Nanobody variants against Anisakis simplex serine protease inhibitor 1

The target is serine protease inhibitor 1 from Anisakis simplex: MMFTPLIVLTLLVLATAEHQCGPNEQWSDCPGCELQCGESDKPCPAMCGDPKCYCSPDQYRRIPDGRCIRKIQCPQH

The starting nanobody, numbered sequentially like the target, is: QVQLQESGGGLVQSGGSLRLSCAASRNISSLLSIGWYRQAPGNQRELVASISRGGNTDYVDSVKGRFTISRDIAENTVYLQMNSLNPEDTAVYYCKGMFRDGGSWSYYWGKGTQVTVSS

All structures and outcomes here are computed, and none has been checked by experiment.

What do S104→W and S106→L do in the nanobody's CDR3? Together they give a predicted gain, and the variant becomes the baseline. The starting design has no reliable placement on the target, but now W104 lies against the target's P43, C44 and P45, and L106 also meets P43. Proline rings offer nonpolar surface that probably suits these larger side chains better than serine, though neither change is tested alone.

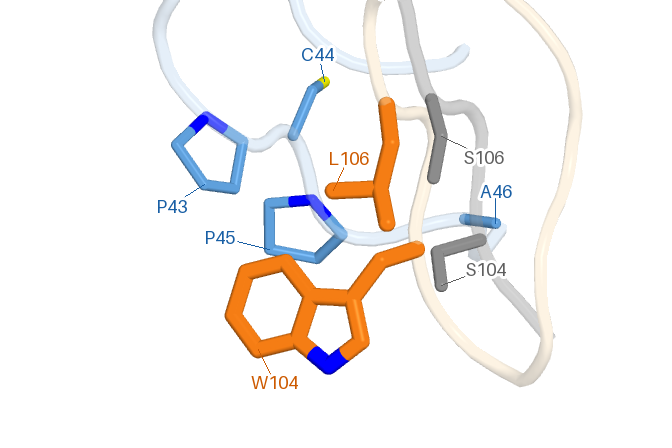
S104→W and S106→L by the target's P43, C44 and P45, with old side chains gray, new ones orange and target residues blue. Throughout, dashed lines are the polar contacts of just the one model drawn; the text goes by what most predictions agree on, which may be fewer bonds.

How does S52→H fare in CDR2? It is predicted to be very harmful. The serine sits against the target's Q59, and with histidine the complex can no longer be modelled with confidence. The ring may be too bulky for this spot.

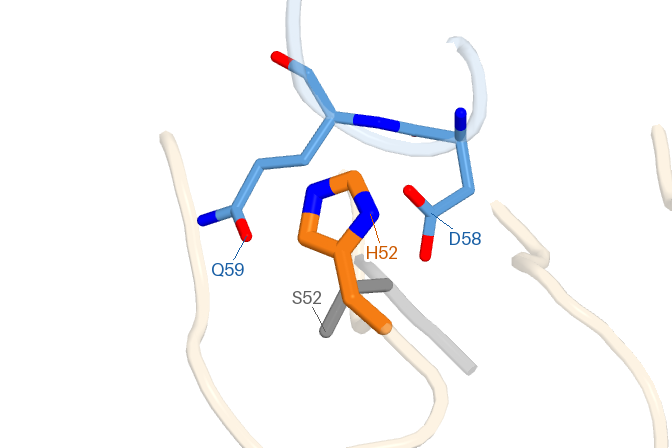
S52→H by the target's D58 and Q59.

What happens with W104→F in CDR3? The prediction hardly moves, so the baseline keeps tryptophan. Phenylalanine covers the same target residues, P43, C44 and P45, which suggests that a single aromatic ring is enough.

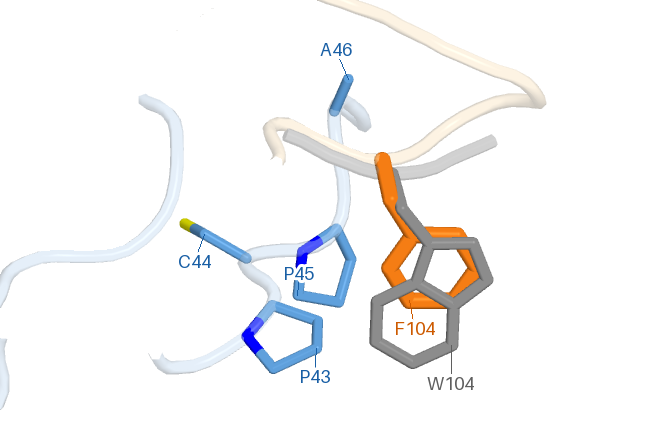
W104→F by the target's P43, C44 and P45.

What about L32→I in CDR1 with S50→R in CDR2? The pair comes out far behind in the prediction. In the baseline, L32 rests on the target's P57 and D58, and S50 hydrogen-bonds to its Q59; the variant has no dependable pose. A long arginine could crowd the site of that bond, but isoleucine's different branching may also matter.

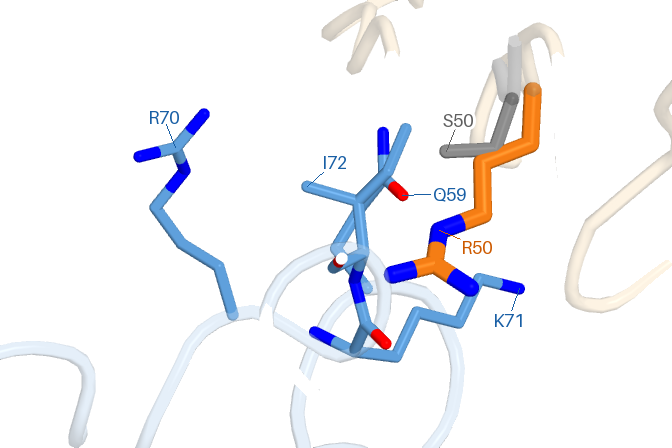
S50→R, laid onto the baseline pose, near the target's Q59 and R70.

How do D58→L in CDR2 and Y107→F in CDR3 affect binding? Predicted affinity decreases sharply, and the placement becomes uncertain. The binder's D58 forms a salt bridge with the target's R70, which leucine cannot do. Y107 contacts the target's S40 and D41 and hydrogen-bonds to the S40 backbone, a bond that may need the hydroxyl phenylalanine lacks. Either change could be responsible.

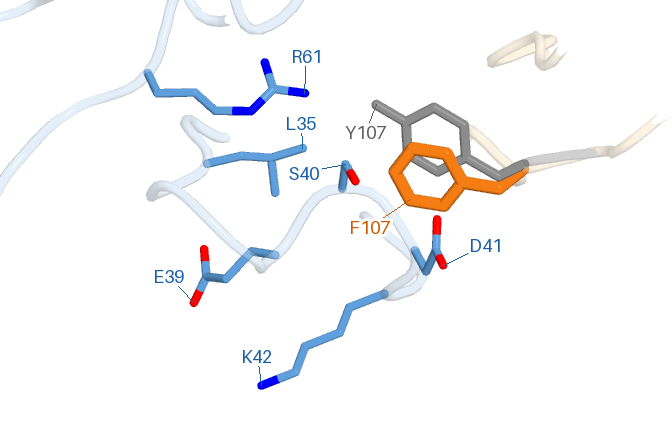
Y107→F, laid onto the baseline pose, near the target's S40 and D41.

What follows from Y59→R in CDR2? It is predicted to be harmless but brings no gain, and is not kept. Both side chains only graze the target's R70 and I72, so the position probably contributes little. The binder's K64 is no longer close to the like-charged R70, without evident benefit.

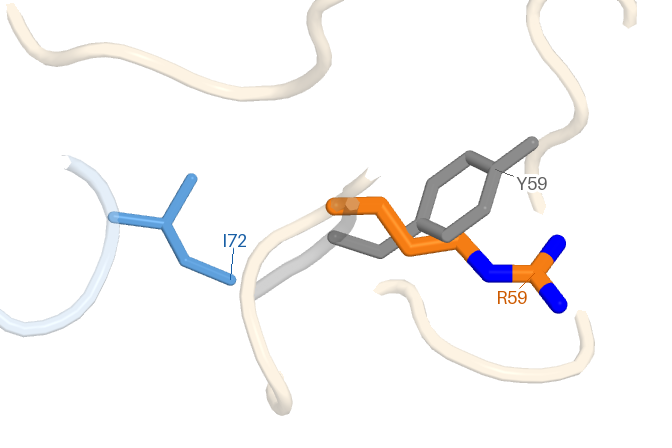
Y59→R near the target's I72.

What does D58→G do in CDR2? The result is a large predicted loss. Glycine removes the salt bridge to the target's R70, and no convincing pose remains. As the only change, it shows that the model depends on this aspartate, probably for its charge, although glycine may also loosen the backbone.

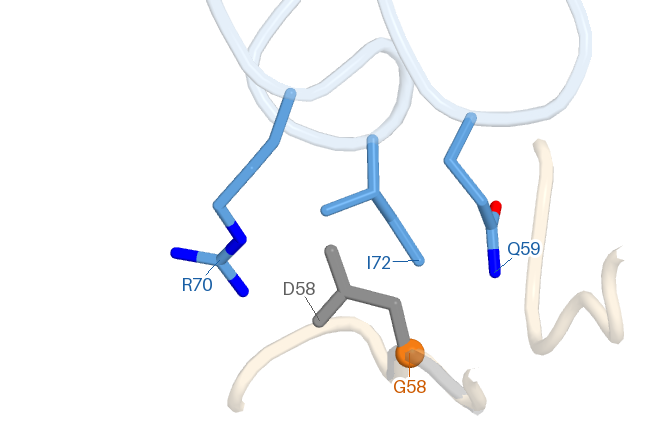
D58→G, laid onto the baseline pose, near the target's Q59, R70 and I72.

How does L32→Q turn out in CDR1? Predicted affinity stays about level, and leucine remains. Its packing on the target's P57 and D58 gives way to glutamine's faint contact with the target's Y54 and D58. That nonpolar packing therefore seems dispensable.

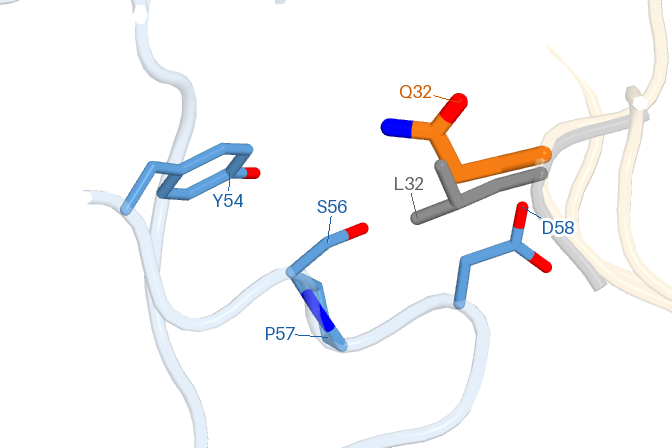
L32→Q by the target's Y54, P57 and D58.

What comes of S52→D and T57→I, both in CDR2? They are predicted to be very harmful, leaving the binder without a credible placement. S52 lies against the target's Q59, which T57 only brushes. A new aspartate might be repelled by the target's nearby D58, but the isoleucine's part cannot be separated out.

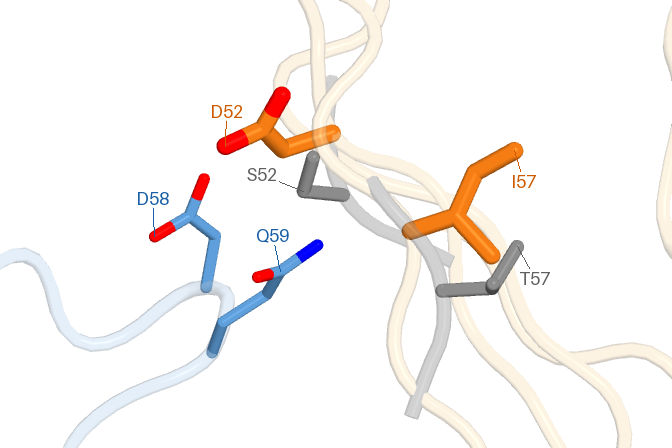
S52→D and T57→I by the target's D58 and Q59.

What if D58→E in CDR2 accompanies L106→V in CDR3? The variant comes out behind in the prediction, with an uncertain pose. Glutamate keeps the charge that pairs with the target's R70 but holds it farther out, while valine has less reach than the leucine touching the target's P43. Either could spoil the fit.

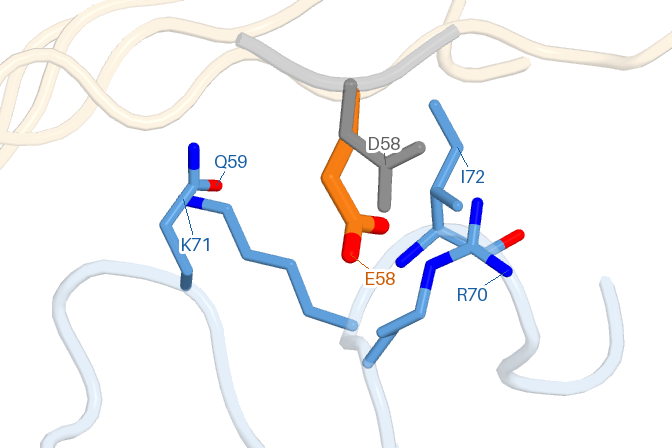
D58→E, laid onto the baseline pose, near the target's R70.

What is the effect of W105→Y and L106→F in CDR3? Predicted affinity increases, and both changes enter the baseline. Y105 keeps tryptophan's backbone hydrogen bond with the target's C44 and its contact with A46, and adds packing on the target's C33 and C44. F106 takes leucine's place against P43. Elsewhere, the binder's M98 reaches the target's P57, and its W109 hydrogen-bonds to the target's D41. The two rings may seat the loop better, but neither can be credited alone.

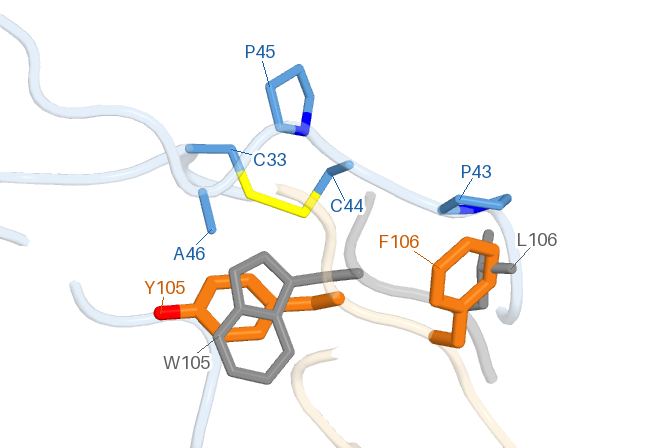
W105→Y and L106→F by the target's C33, P43, C44 and A46.

How do S30→G in CDR1 and S52→T in CDR2 fare? They are predicted to be harmless, with no advantage over the baseline, which stands. Position 30 makes no lasting target contact either way. T52 still touches the target's Q59 and adds contact with its D58. Given the histidine and aspartate variants, position 52 appears to prefer something small and uncharged.

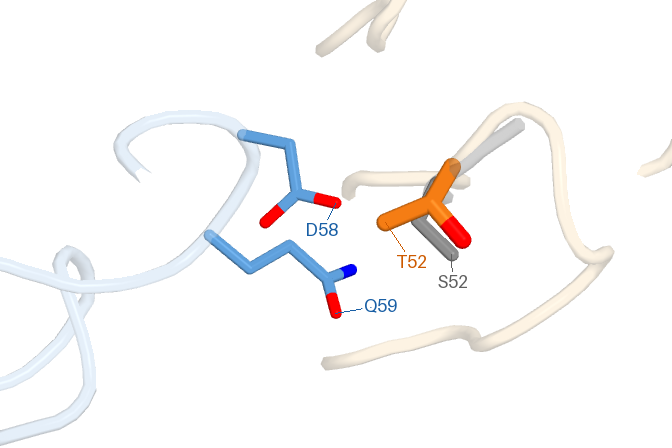
S52→T by the target's D58 and Q59.

What does Y107→S do in CDR3? It is predicted to be helpful and joins the baseline. Tyrosine, which at this stage packs on the target's L35 and D41, is replaced by a serine that hydrogen-bonds to the target's S40 backbone. Other contacts shift too: the binder's Y37 and L47 replace its Q44 against the target's H77, L32 replaces M98 against the target's P57, and Y105 leaves the target's C33. A smaller polar side chain may let the whole binder settle more favorably.

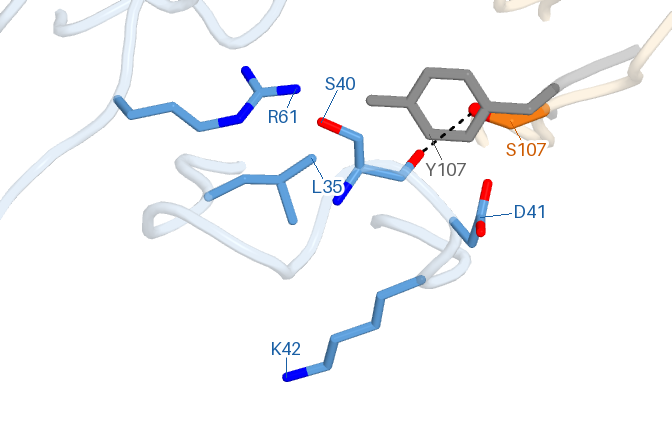
Y107→S by the target's L35, S40 and D41.

What happens when D58→Y in CDR2 is paired with W104→V in CDR3? A large predicted loss follows, and the model finds no trustworthy pose. Tyrosine cannot form the salt bridge with the target's R70, and valine offers much less surface to its P43, C44 and P45. The earlier glycine variant suggests that losing the aspartate could suffice, so valine's own effect is unknown.

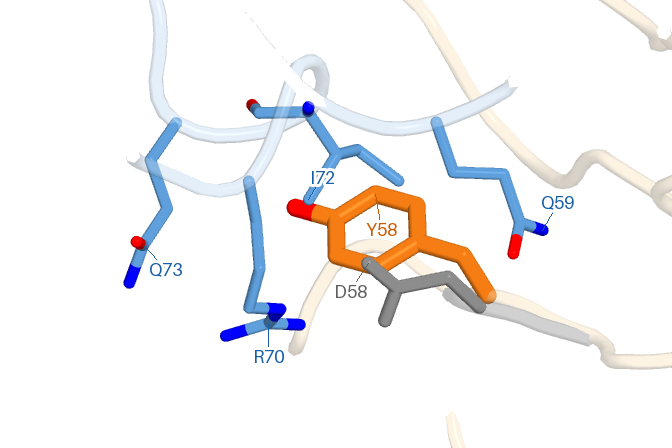
D58→Y, laid onto the baseline pose, near the target's R70 and I72.

How does Y105→G turn out in CDR3? Predicted affinity decreases steeply, and the pose becomes unreliable. Y105 packs on the target's A46 and shares a backbone hydrogen bond with its C44. Glycine could in principle make that bond, so the side chain probably matters for packing or for holding the backbone in shape.

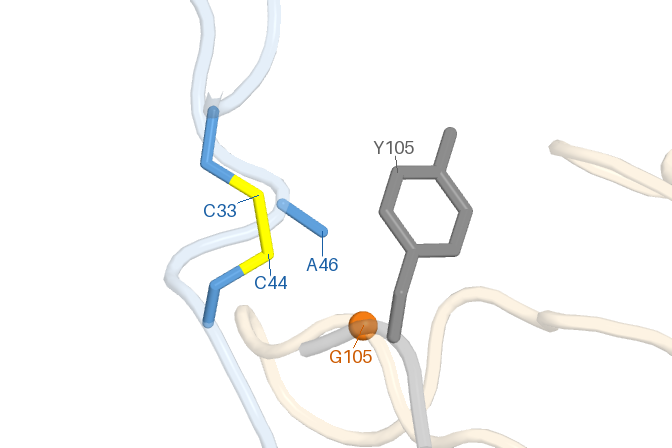
Y105→G by the target's C33, C44 and A46.

What about L32→R in CDR1 with M98→R in CDR3? This variant comes out behind in the prediction. R32 gives up leucine's contact with the target's P57 but forms a salt bridge with the target's D58. R98 hydrogen-bonds to the backbone of the target's S40 and K42, where methionine only skims L35 and S40. The binder's S107 gains contact with the target's D41, while its S52 loses contact with the target's D58. These contacts do not explain the loss; the cost of shielding two charges from water is one possibility.

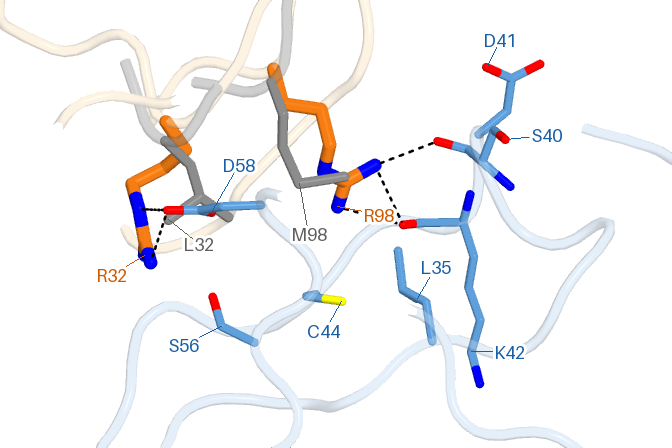
L32→R and M98→R by the target's S40, K42 and D58.

What results from S50→A in CDR2 and Y105→Q in CDR3? The two are predicted to be very harmful, and no clear placement survives. Alanine lacks the hydroxyl for S50's hydrogen bond to the target's Q59, and glutamine removes the ring that rests on the target's A46. The loss fits a need for an aromatic residue at 105, but either change could cause it.

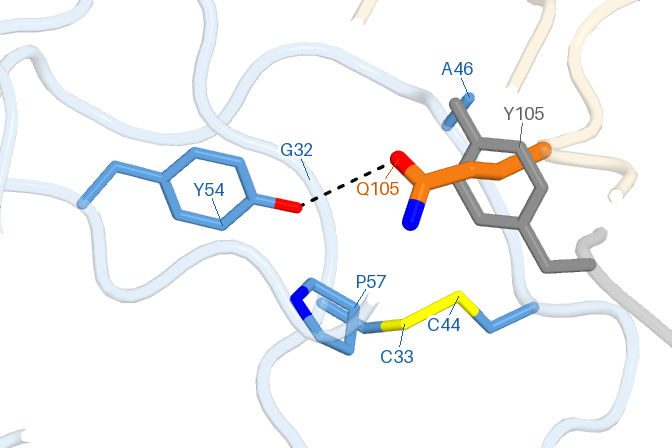
Y105→Q by the target's C33, C44 and A46.

How do Y59→D in CDR2 and S107→R in CDR3 affect the design? They bring a predicted loss, so the baseline stands. D59, like tyrosine, scarcely reaches the target's R70 and I72. R107 keeps serine's hydrogen bond to the target's S40 backbone, adds one to the K42 backbone, and packs on L35 and D41. The binder's D58 and Y105 gain packing, but its Y37 leaves the target's H77, and its K96 loses both packing and a hydrogen bond with S40. Arginine may displace that lysine, though the aspartate could also contribute.

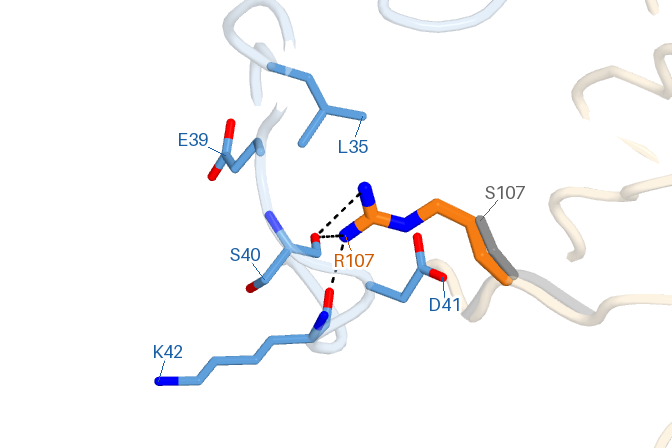
S107→R by the target's L35, S40, D41 and K42.

The best design carries S104→W, W105→Y, S106→F and Y107→S. It comes out far ahead of the start in the prediction, with moderate confidence in its interface.

Its sequence is: QVQLQESGGGLVQSGGSLRLSCAASRNISSLLSIGWYRQAPGNQRELVASISRGGNTDYVDSVKGRFTISRDIAENTVYLQMNSLNPEDTAVYYCKGMFRDGGWYFSYWGKGTQVTVSS

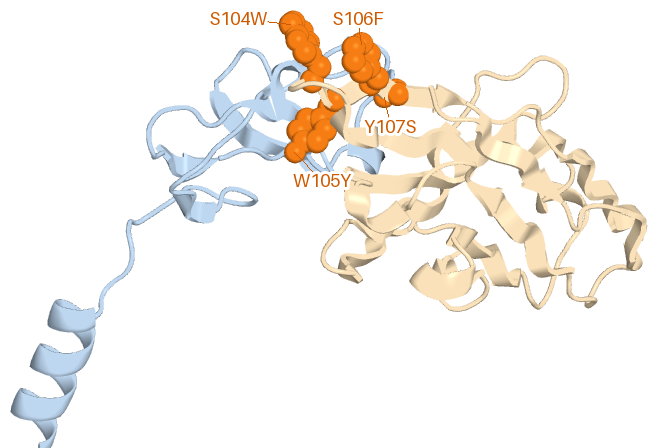
The final complex, with the target pale blue, the binder pale orange and side chains that differ from the start as orange spheres.

The predictions favor a CDR3 that runs along the target's P43 to A46, with backbone hydrogen bonds from G103 and Y105. They favor tryptophan or phenylalanine at 104, an aromatic ring at 105 and a large nonpolar residue at 106. Serine is preferred at 107, where it joins the binder's K96 in bonding to the target's S40 backbone, while K96 and W109 engage the target's D41.

In CDR2, the predictions favor aspartate at 58 opposite the target's R70, and serine or threonine at 52 beside its Q59. Serine at 50 also bonds to Q59, though it is never changed alone. Binder positions 30, 32 and 59 each tolerate at least one substitution. The changes to avoid, by these predictions, are replacing the binder's D58, crowding position 52 and stripping the ring from 105. Adding arginines also calls for caution, since the variants in which they make extra hydrogen bonds still fall behind.